# Supplementary Note: Sequence Changes in a Nanobody Against a Phage Protein

Target, phage protein (the sequence may be one domain of it): MAKLKRNIIQLVEDPKANEIKLQTYLTPHFISFEIVYEAMDLIDDIEDENSTMKPREIADRLMDMVVKIYDNQFAVKDLKERMHAPDGMNALREQVVFITQGQQTEETRNFIQNMK

Starting nanobody, numbered sequentially along the chain: QVQLVESGGGSVQAGGSLRLSCAASGRTISDLVTAWFRQAPGKERENVAVILLGGGQTYYAESVKGRFTISRDNAKNTVYLQMNSLKPEDTAVYYCAAVEPNGNTVTIGREDDYWGQGTQVTVSS

Structure prediction before any mutation:
């Protein structure tokens, strides 16, 4: 099992026009090497110049992988309904890349430290 | 305590673009959940966009998706709202908001959050 720094993802949970509620999920303390290898393989597949994957297939595989990384704390349906397309694909890709490299952003580190 | 000052508002023809800025002081902007809201005359204040944590994710109201972009410049301690393809319906006072995250659940848009004084955006036909 790989011991990685934790990452977060926030999803909009109960939006109102005048008030936006965000739920924060954290990666598990430990993520299996099998999951890490699956993440590496997915990134390699996405970056393969000879790939025949269509954008929808890429999105579906990224969502499936992110749900696995977060140990099913949410489902693919939650990602489809609560993430926005303009930057959602990049956000999903960055979640998958994170577990292969383990580097937290300053923003993520600060948020975790301020959780009480 | 956090102070937020919006700028960049003004008048523009439909189809035009504007960039709003929200300069923060008193706290580092990256420690806060930040958002843009707007209020048109006679309407309730509504969310426009939010910067989420977790890889630079954003949230947009359905009415502005694809046209507006929220971003942050940590070196300048500033949040931006790039508004393209503006419509008369976008006419409103735009407010920057911020909240200190406390726990797994964070809500932005409440009266006791940090708010700027607002900047007027007027889009004419």
């Amino acid at each position: 099992m790989a011991k990685l720094k934790r990452n977060i993802i926030q999803l909009v949970e109960d939006p109102k026009a005048n008030e936006i509620k965000l739920q924060t999920y954290l990666t598990p303390h430990f993520i299996s090497f099998e999951i890490v290898y699956e993440a590496m393989d997915l990134i390699d597949d996405i970056e393969d110049e000879n790939s025949t994957m269509k954008p929808r297939e890429i999105a579906d595989r990224l969502m499936d992988m992110v749900v696995k990384i977060y140990d099913n704390q949410f489902a693919v349906k939650d990602l489809k309904e609560r993430m926005h397309a303009p930057d959602g694909m990049n956000a999903l890709r960055e979640q998958v890349v994170f577990i292969t490299q383990g580097q937290q952003t300053e923003e993520t580190r600060n948020f975790i430290q301020n959780m009480k | 305590q956090v102070q937020l000052v919006e700028s960049g508002g003004g008048s523009v023809q439909a189809g035009g673009s504007l960039r709003l800025s929200c300069a923060a002081s008193g706290r580092t902007i990256s420690d806060l959940v930040t958002a843009w809201f707007r209020q048109a005359p006679g309407k309730e204040r509504e969310n426009v966009a939010v910067i989420l944590l977790g890889g630079g994710q954003t949230y947009y109201a359905e009415s502005v998706k694809g046209r507006f972009t929220i971003s942050r410049d940590n070196a300048k301690n500033t949040v931006y709202l790039q508004m393209n393809s503006l419509k008369p319906e976008d006419t409103a006072v735009y407010y920057c908001a911020a909240v200190e995250p406390n726990g797994n659940t964070v809500t932005i848009g409440r009266e006791d959050d940090y708010w700027g004084q607002g900047t007027q955006v007027t889009v004419s036909s």

All structures and binding effects described here are computed; however plausible, none has been measured.

## 1. p.Asn102Asp

The first incumbent, meaning the best design so far, is the starting nanobody. Asn102 lies in CDR3, where it only grazes the target's Lys116. The change is predicted to leave binding about the same, and the incumbent stays. Asp102 grazes Lys116 just as lightly, probably too lightly for its negative charge to matter.

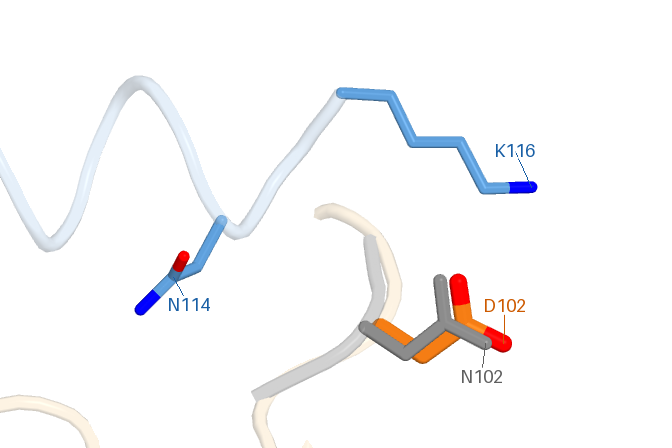
Close-up of p.Asn102Asp near target residues Asn114 and Lys116, with the old side chain in gray, the new one in orange and the target in blue. These views use one predicted model apiece and draw its polar contacts as dashes; a bond that most other predictions lack is treated as absent in the text.

## 2. p.Leu52Ala

Leu52, in CDR2, packs against the target's Gln10 and Leu22. Trimming it to alanine is expected to make little difference, so the incumbent is retained. Ala52 still meets Gln10 but loses Leu22. Elsewhere, the side chain of Tyr59 gains a hydrogen bond to the backbone of Gln10 as that of Gln57 loses one, an exchange that may offset the smaller greasy contact.

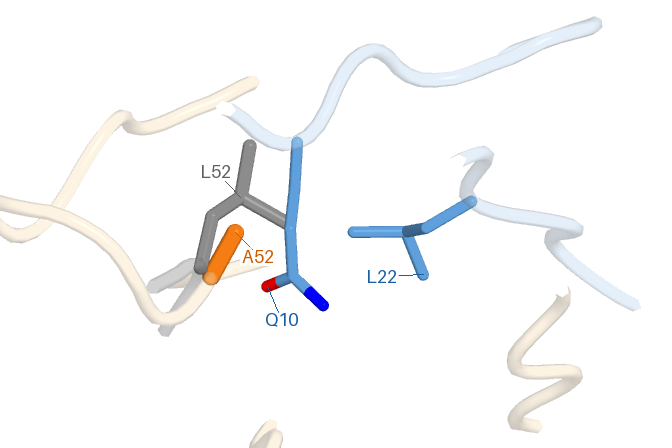
Close-up of p.Leu52Ala with target residues Gln10 and Leu22.

## 3. p.Val50Lys

Val50, also in CDR2, packs against the target's Ile20. The lysine variant is a far poorer predicted binder, and the incumbent stands. The model no longer places the nanobody confidently, so no new contacts can be read. A likely reason is that a long, charged side chain suits the greasy surroundings of Ile20 badly.

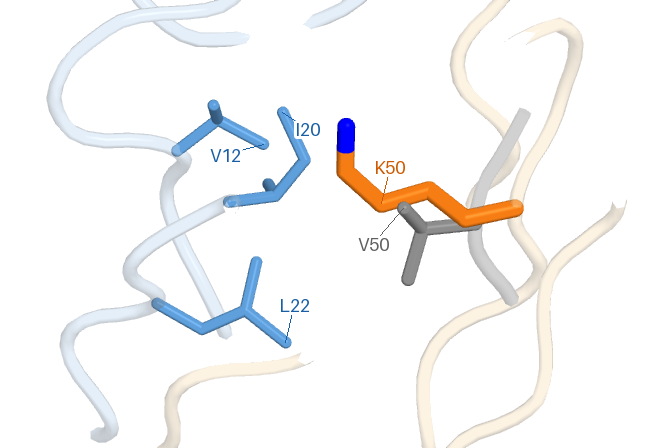
Close-up of p.Val50Lys with target residues Val12, Ile20 and Leu22.

## 4. p.Asp31Asn/p.Leu53Pro

Asp31 in CDR1 hydrogen-bonds to the target's Asn110. Leu53 in CDR2 packs on Ile8, Gln10 and Phe111, and its backbone hydrogen-bonds to Gln10. Together the changes are predicted to impair binding severely, and neither is kept. The predicted placement becomes unreliable. Proline's smaller, rigid side chain may fit poorly where Leu53 sat, but the pair cannot be separated.

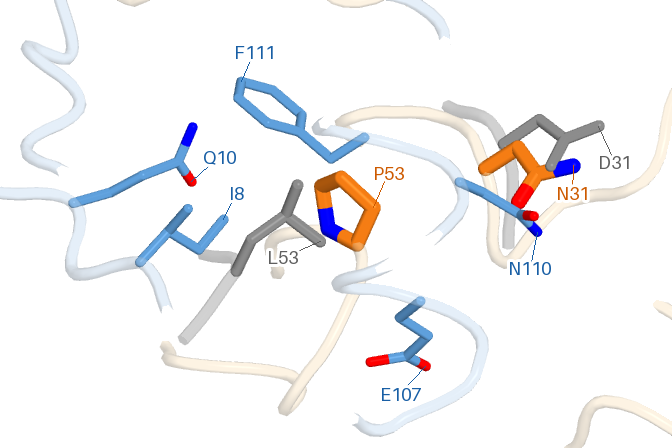
Close-up of p.Asp31Asn/p.Leu53Pro, laid onto the earlier design's pose, with target residues Ile8, Gln10, Glu107, Asn110 and Phe111.

## 5. p.Gly54Phe/p.Asn104Ser

Gly54 in CDR2 brushes the target's Ile8. Asn104 in CDR3 bonds to Thr24 through its backbone. This variant is predicted to bind about as well as the incumbent, which remains in place. Phe54 packs on Ile8, Gln10, Glu107, Thr108 and Phe111, while Ser104 keeps the backbone bonds and adds a hydrogen bond to Gln23. However, Asp31 loses its bond to Asn110 and Leu53 its packing on Gln10, so gains and losses may cancel.

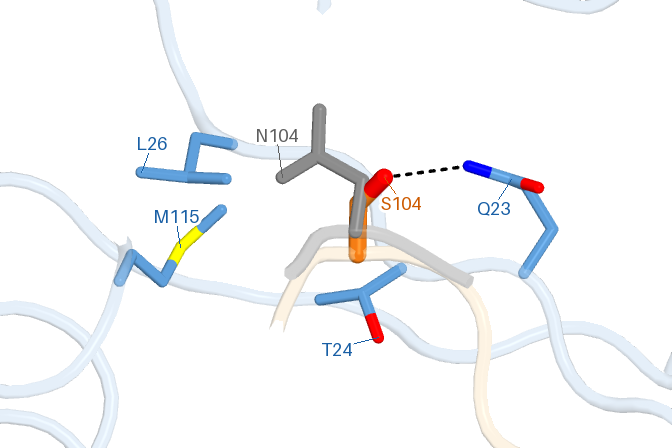
Close-up of p.Asn104Ser with target residues Gln23, Thr24, Leu26 and Met115.

## 6. p.Val33Ile/p.Leu52His/p.Asn104His/p.Ile108Tyr

Val33 in CDR1 lightly touches the target's Leu22, and Leu52 packs on Gln10 and Leu22. In CDR3, Asn104 and Ile108 pair through their backbones with Thr24 and Ile20. The four changes are expected to hurt binding badly, and the incumbent is unchanged. No dependable arrangement emerges from the model. Polar His52 facing Leu22 is one plausible problem, though nothing here isolates it.

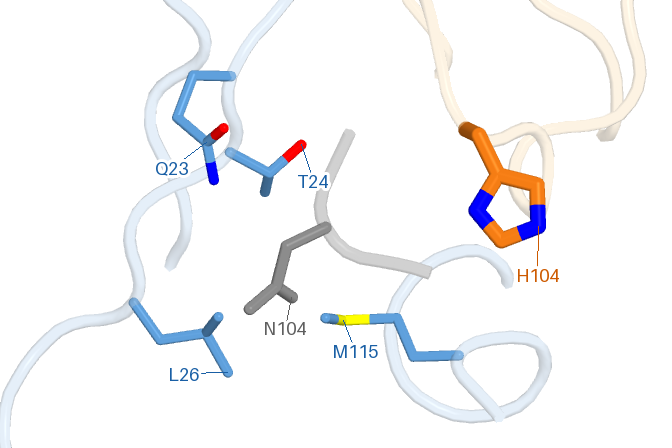
Close-up of p.Asn104His, laid onto the earlier design's pose, with target residues Gln23, Thr24, Leu26 and Met115.

## 7. p.Tyr59Lys/p.Thr107Glu

Tyr59 in CDR2 packs on the target's Val12, Ile20 and His84; Thr107 in CDR3 packs on Glu19. The double variant is predicted to weaken binding greatly, and the incumbent holds. Its docked position is too uncertain to interpret. Lysine lacks tyrosine's aromatic ring, and Glu107 would bring like charge towards the target's Glu19; either could contribute.

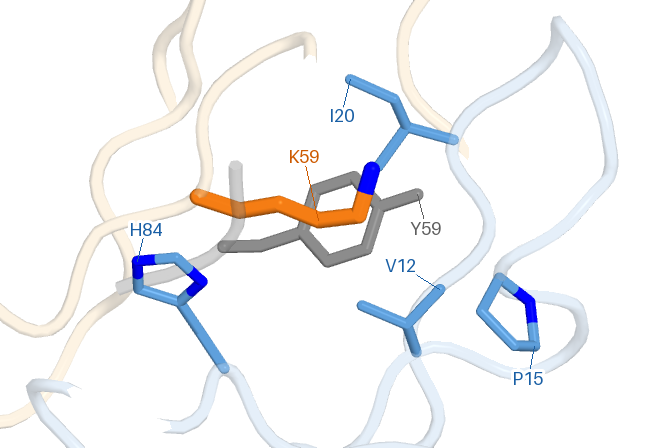
Close-up of p.Tyr59Lys with target residues Val12, Pro15, Ile20 and His84.

## 8. p.Thr58Ala/p.Pro101Ala

Thr58 in CDR2 hydrogen-bonds to the target's Asp87 and packs against it. Pro101 in CDR3 packs on Phe111. The pair is predicted to improve binding, and this variant becomes the incumbent, carrying both alanines forward. Ala58 merely skims His84 and Ala85, and Ala101 still packs on Phe111. Lys65 loses its packing on His84, but Ser30 now packs on Glu106 and hydrogen-bonds to Asn110, which may help explain the gain.

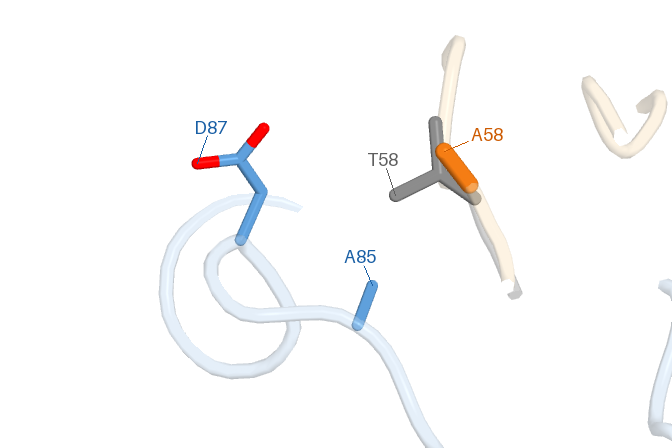
Close-up of p.Thr58Ala with target residues Ala85 and Asp87.

## 9. p.Gly103Lys/p.Asn104Tyr/p.Val106Ile/p.Ile108Leu

All four residues sit in CDR3. Gly103 grazes the target's Phe111, Asn104 bonds through its backbone to Gln23 and Thr24, and Val106 and Ile108 pair through theirs with Leu22 and Ile20. The set is a better predicted binder, so all four changes join the incumbent. The pairing with Thr24, Leu22 and Ile20 survives, and Tyr104 adds packing on Leu26 and Met115. Its large aromatic ring plausibly helps, although the changes are not tested apart.

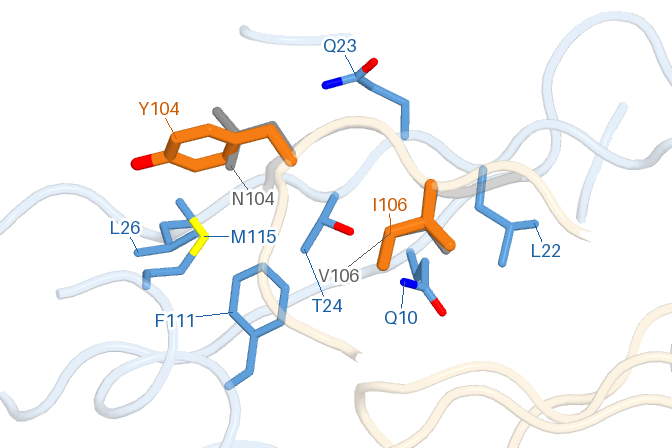
Close-up of p.Asn104Tyr/p.Val106Ile with target residues Gln10, Leu22, Gln23, Thr24, Leu26, Phe111 and Met115.

## 10. p.Asp31Phe/p.Val50Asp/p.Gly54Leu/p.Gln57Met

Asp31 bonds to the target's Asn110, and Val50 packs on Ile20. Gly54 grazes Ile8, Gln95 and Thr108, while Gln57, also in CDR2, packs on Met83 and Ala91. This combination is predicted to impair binding severely; the incumbent keeps its place. The model finds no trustworthy placement. A charged Asp50 beside greasy Ile20 is a likely contributor, but the other three changes may share the blame.

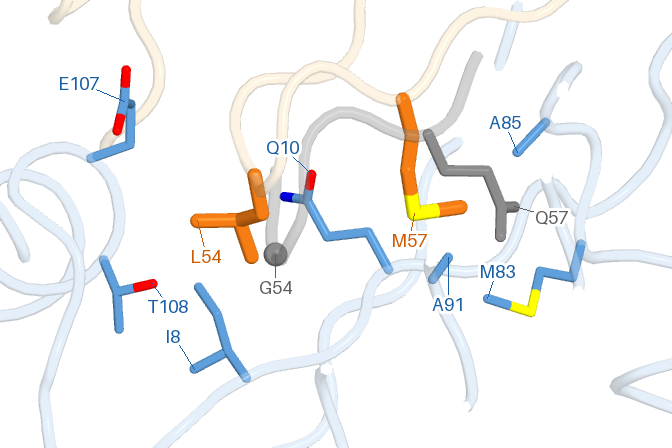
Close-up of p.Gly54Leu/p.Gln57Met with target residues Ile8, Gln10, Met83, Ala85, Ala91, Glu107 and Thr108.

## 11. p.Ser30Gly/p.Ala58Pro

Ser30 in CDR1 hydrogen-bonds to the target's Glu106 and Asn110 and packs on Glu106 and Glu107. Ala58 just touches Ala85. The pair is expected to hurt binding, and the incumbent remains. Neither new residue holds a steady contact, and Gln57 loses its packing on Met83. Glycine has no side chain to replace serine's polar contacts, a probable part of the loss.

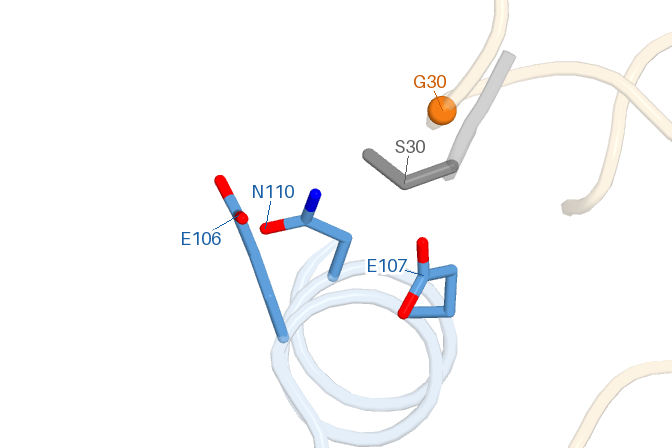
Close-up of p.Ser30Gly with target residues Glu106, Glu107 and Asn110.

## 12. p.Val50Met/p.Ala58Tyr/p.Ile106Tyr/p.Thr107Trp

Val50 packs on the target's Ile20, Ala58 skims Ala85, Ile106 pairs with Leu22 through its backbone, and Thr107 packs on Glu19. The variant is a far poorer predicted binder, and the incumbent is kept. Yet contacts increase: Tyr106 bonds to Gln10 and packs on Leu22, and Trp107 reaches Glu19, Ile20 and Lys21. Meanwhile, framework residues Glu46 and Asn47 lose their contacts with Ala17. The added bulk may disturb the fit there.

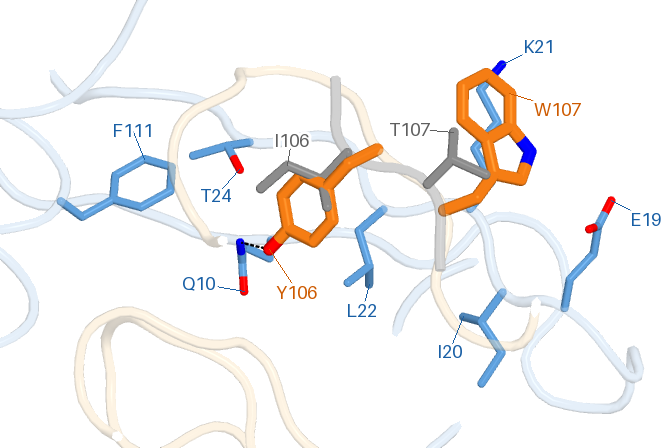
Close-up of p.Ile106Tyr/p.Thr107Trp with target residues Gln10, Glu19, Ile20, Lys21, Leu22, Thr24 and Phe111.

## 13. p.Ile106Gln

Ile106 meets the target's Leu22 through a backbone pairing. Glutamine is predicted to have no clear effect on binding, and the incumbent stays with isoleucine. The pairing persists. Leu53 gains a backbone pairing with Gln10, while Leu52 loses its packing on Leu22. This position seems to contribute mainly through its backbone, which would explain its indifference to side-chain polarity.

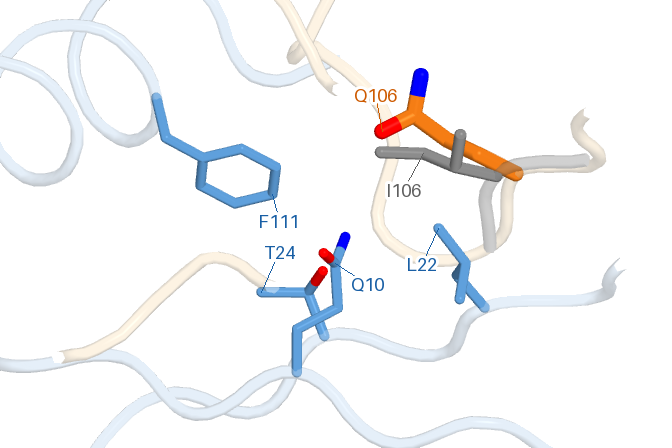
Close-up of p.Ile106Gln with target residues Gln10, Leu22, Thr24 and Phe111.

## 14. p.Ala101Lys

Ala101 lightly touches the target's Phe111 and Asn114. Lysine is predicted to weaken binding, and the incumbent survives. Lys101 does form a salt bridge with Glu107 and packs on Phe111, but Ser30 loses its hydrogen bond to Glu106 and its packing on Glu106 and Glu107. The new charge pairing apparently does not repay what is lost nearby.

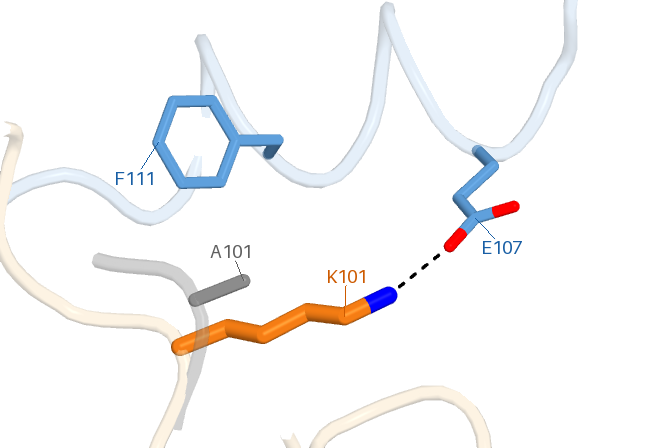
Close-up of p.Ala101Lys with target residues Glu107 and Phe111.

## 15. p.Leu108Ile

Leu108, introduced with the earlier CDR3 set, pairs through its backbone with the target's Ile20. Restoring the original isoleucine is predicted to strengthen binding greatly, and the variant becomes the incumbent. The pairing itself is unchanged. New hydrogen bonds appear elsewhere: Gln57 to the backbone of Gln10, Ala58 to His84 between backbones, and Asn74 to Glu106. These may contribute, but the contacts at position 108 do not explain so large a gain.

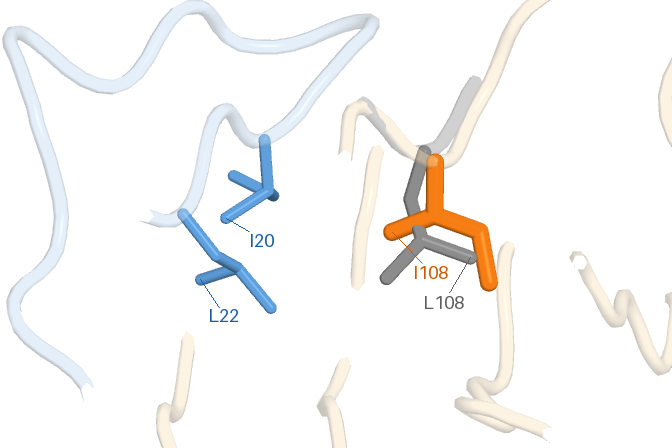
Close-up of p.Leu108Ile with target residues Ile20 and Leu22.

## Overall best design

This last incumbent is the best of the series and a far better predicted binder than the starting nanobody. It carries p.Thr58Ala/p.Pro101Ala/p.Gly103Lys/p.Asn104Tyr/p.Val106Ile, with Ile108 as at the start.

Final nanobody: QVQLVESGGGSVQAGGSLRLSCAASGRTISDLVTAWFRQAPGKERENVAVILLGGGQAYYAESVKGRFTISRDNAKNTVYLQMNSLKPEDTAVYYCAAVEANKYTITIGREDDYWGQGTQVTVSS

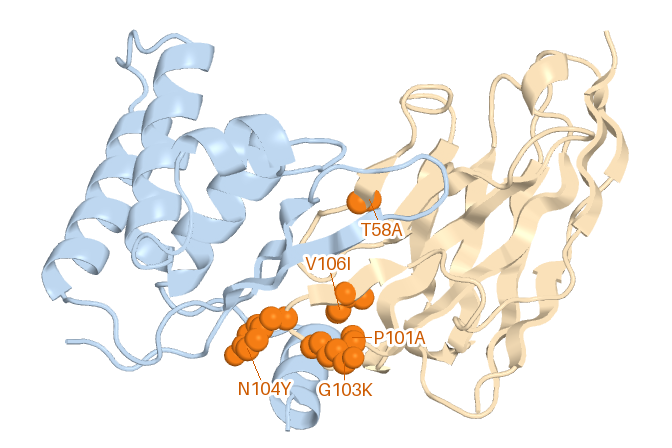
The whole final complex, with the target in pale blue, the nanobody in pale orange and the side chains that differ from the start as orange spheres.

## What this target wants from a binder

The predictions favor a CDR3 strand that pairs, backbone to backbone, with the target's Ile20, Leu22 and Thr24. Within it, position 108 favors isoleucine over leucine, the clearest single-change result. Position 106 accepts isoleucine or glutamine. Tyrosine at 104 adds packing on Leu26 and Met115, though its benefit is seen only within a set. Threonine at 107 is the safe choice, since glutamate and tryptophan appear only in failing combinations.

In CDR2, position 50 needs a compact, greasy side chain against Ile20: lysine alone is strongly disfavored, and aspartate and methionine occur in poor combinations. Leu53 and Tyr59 supply greasy and aromatic packing, and their replacements fare badly, though always alongside other changes. Position 52 tolerates alanine. Alanine at 58 belongs to the best design, whereas proline and tyrosine there appear only in weaker sets.

Around the target's Glu106, Glu107 and Asn110, small polar Ser30 and Asp31 look worth keeping, with Arg72 forming a salt bridge to Glu107. Extra positive charge is not automatically useful: lysine at 101 is disfavored despite its own salt bridge. Above all, the predictions warn against charge beside Ile20 and against judging a change by its number of new contacts.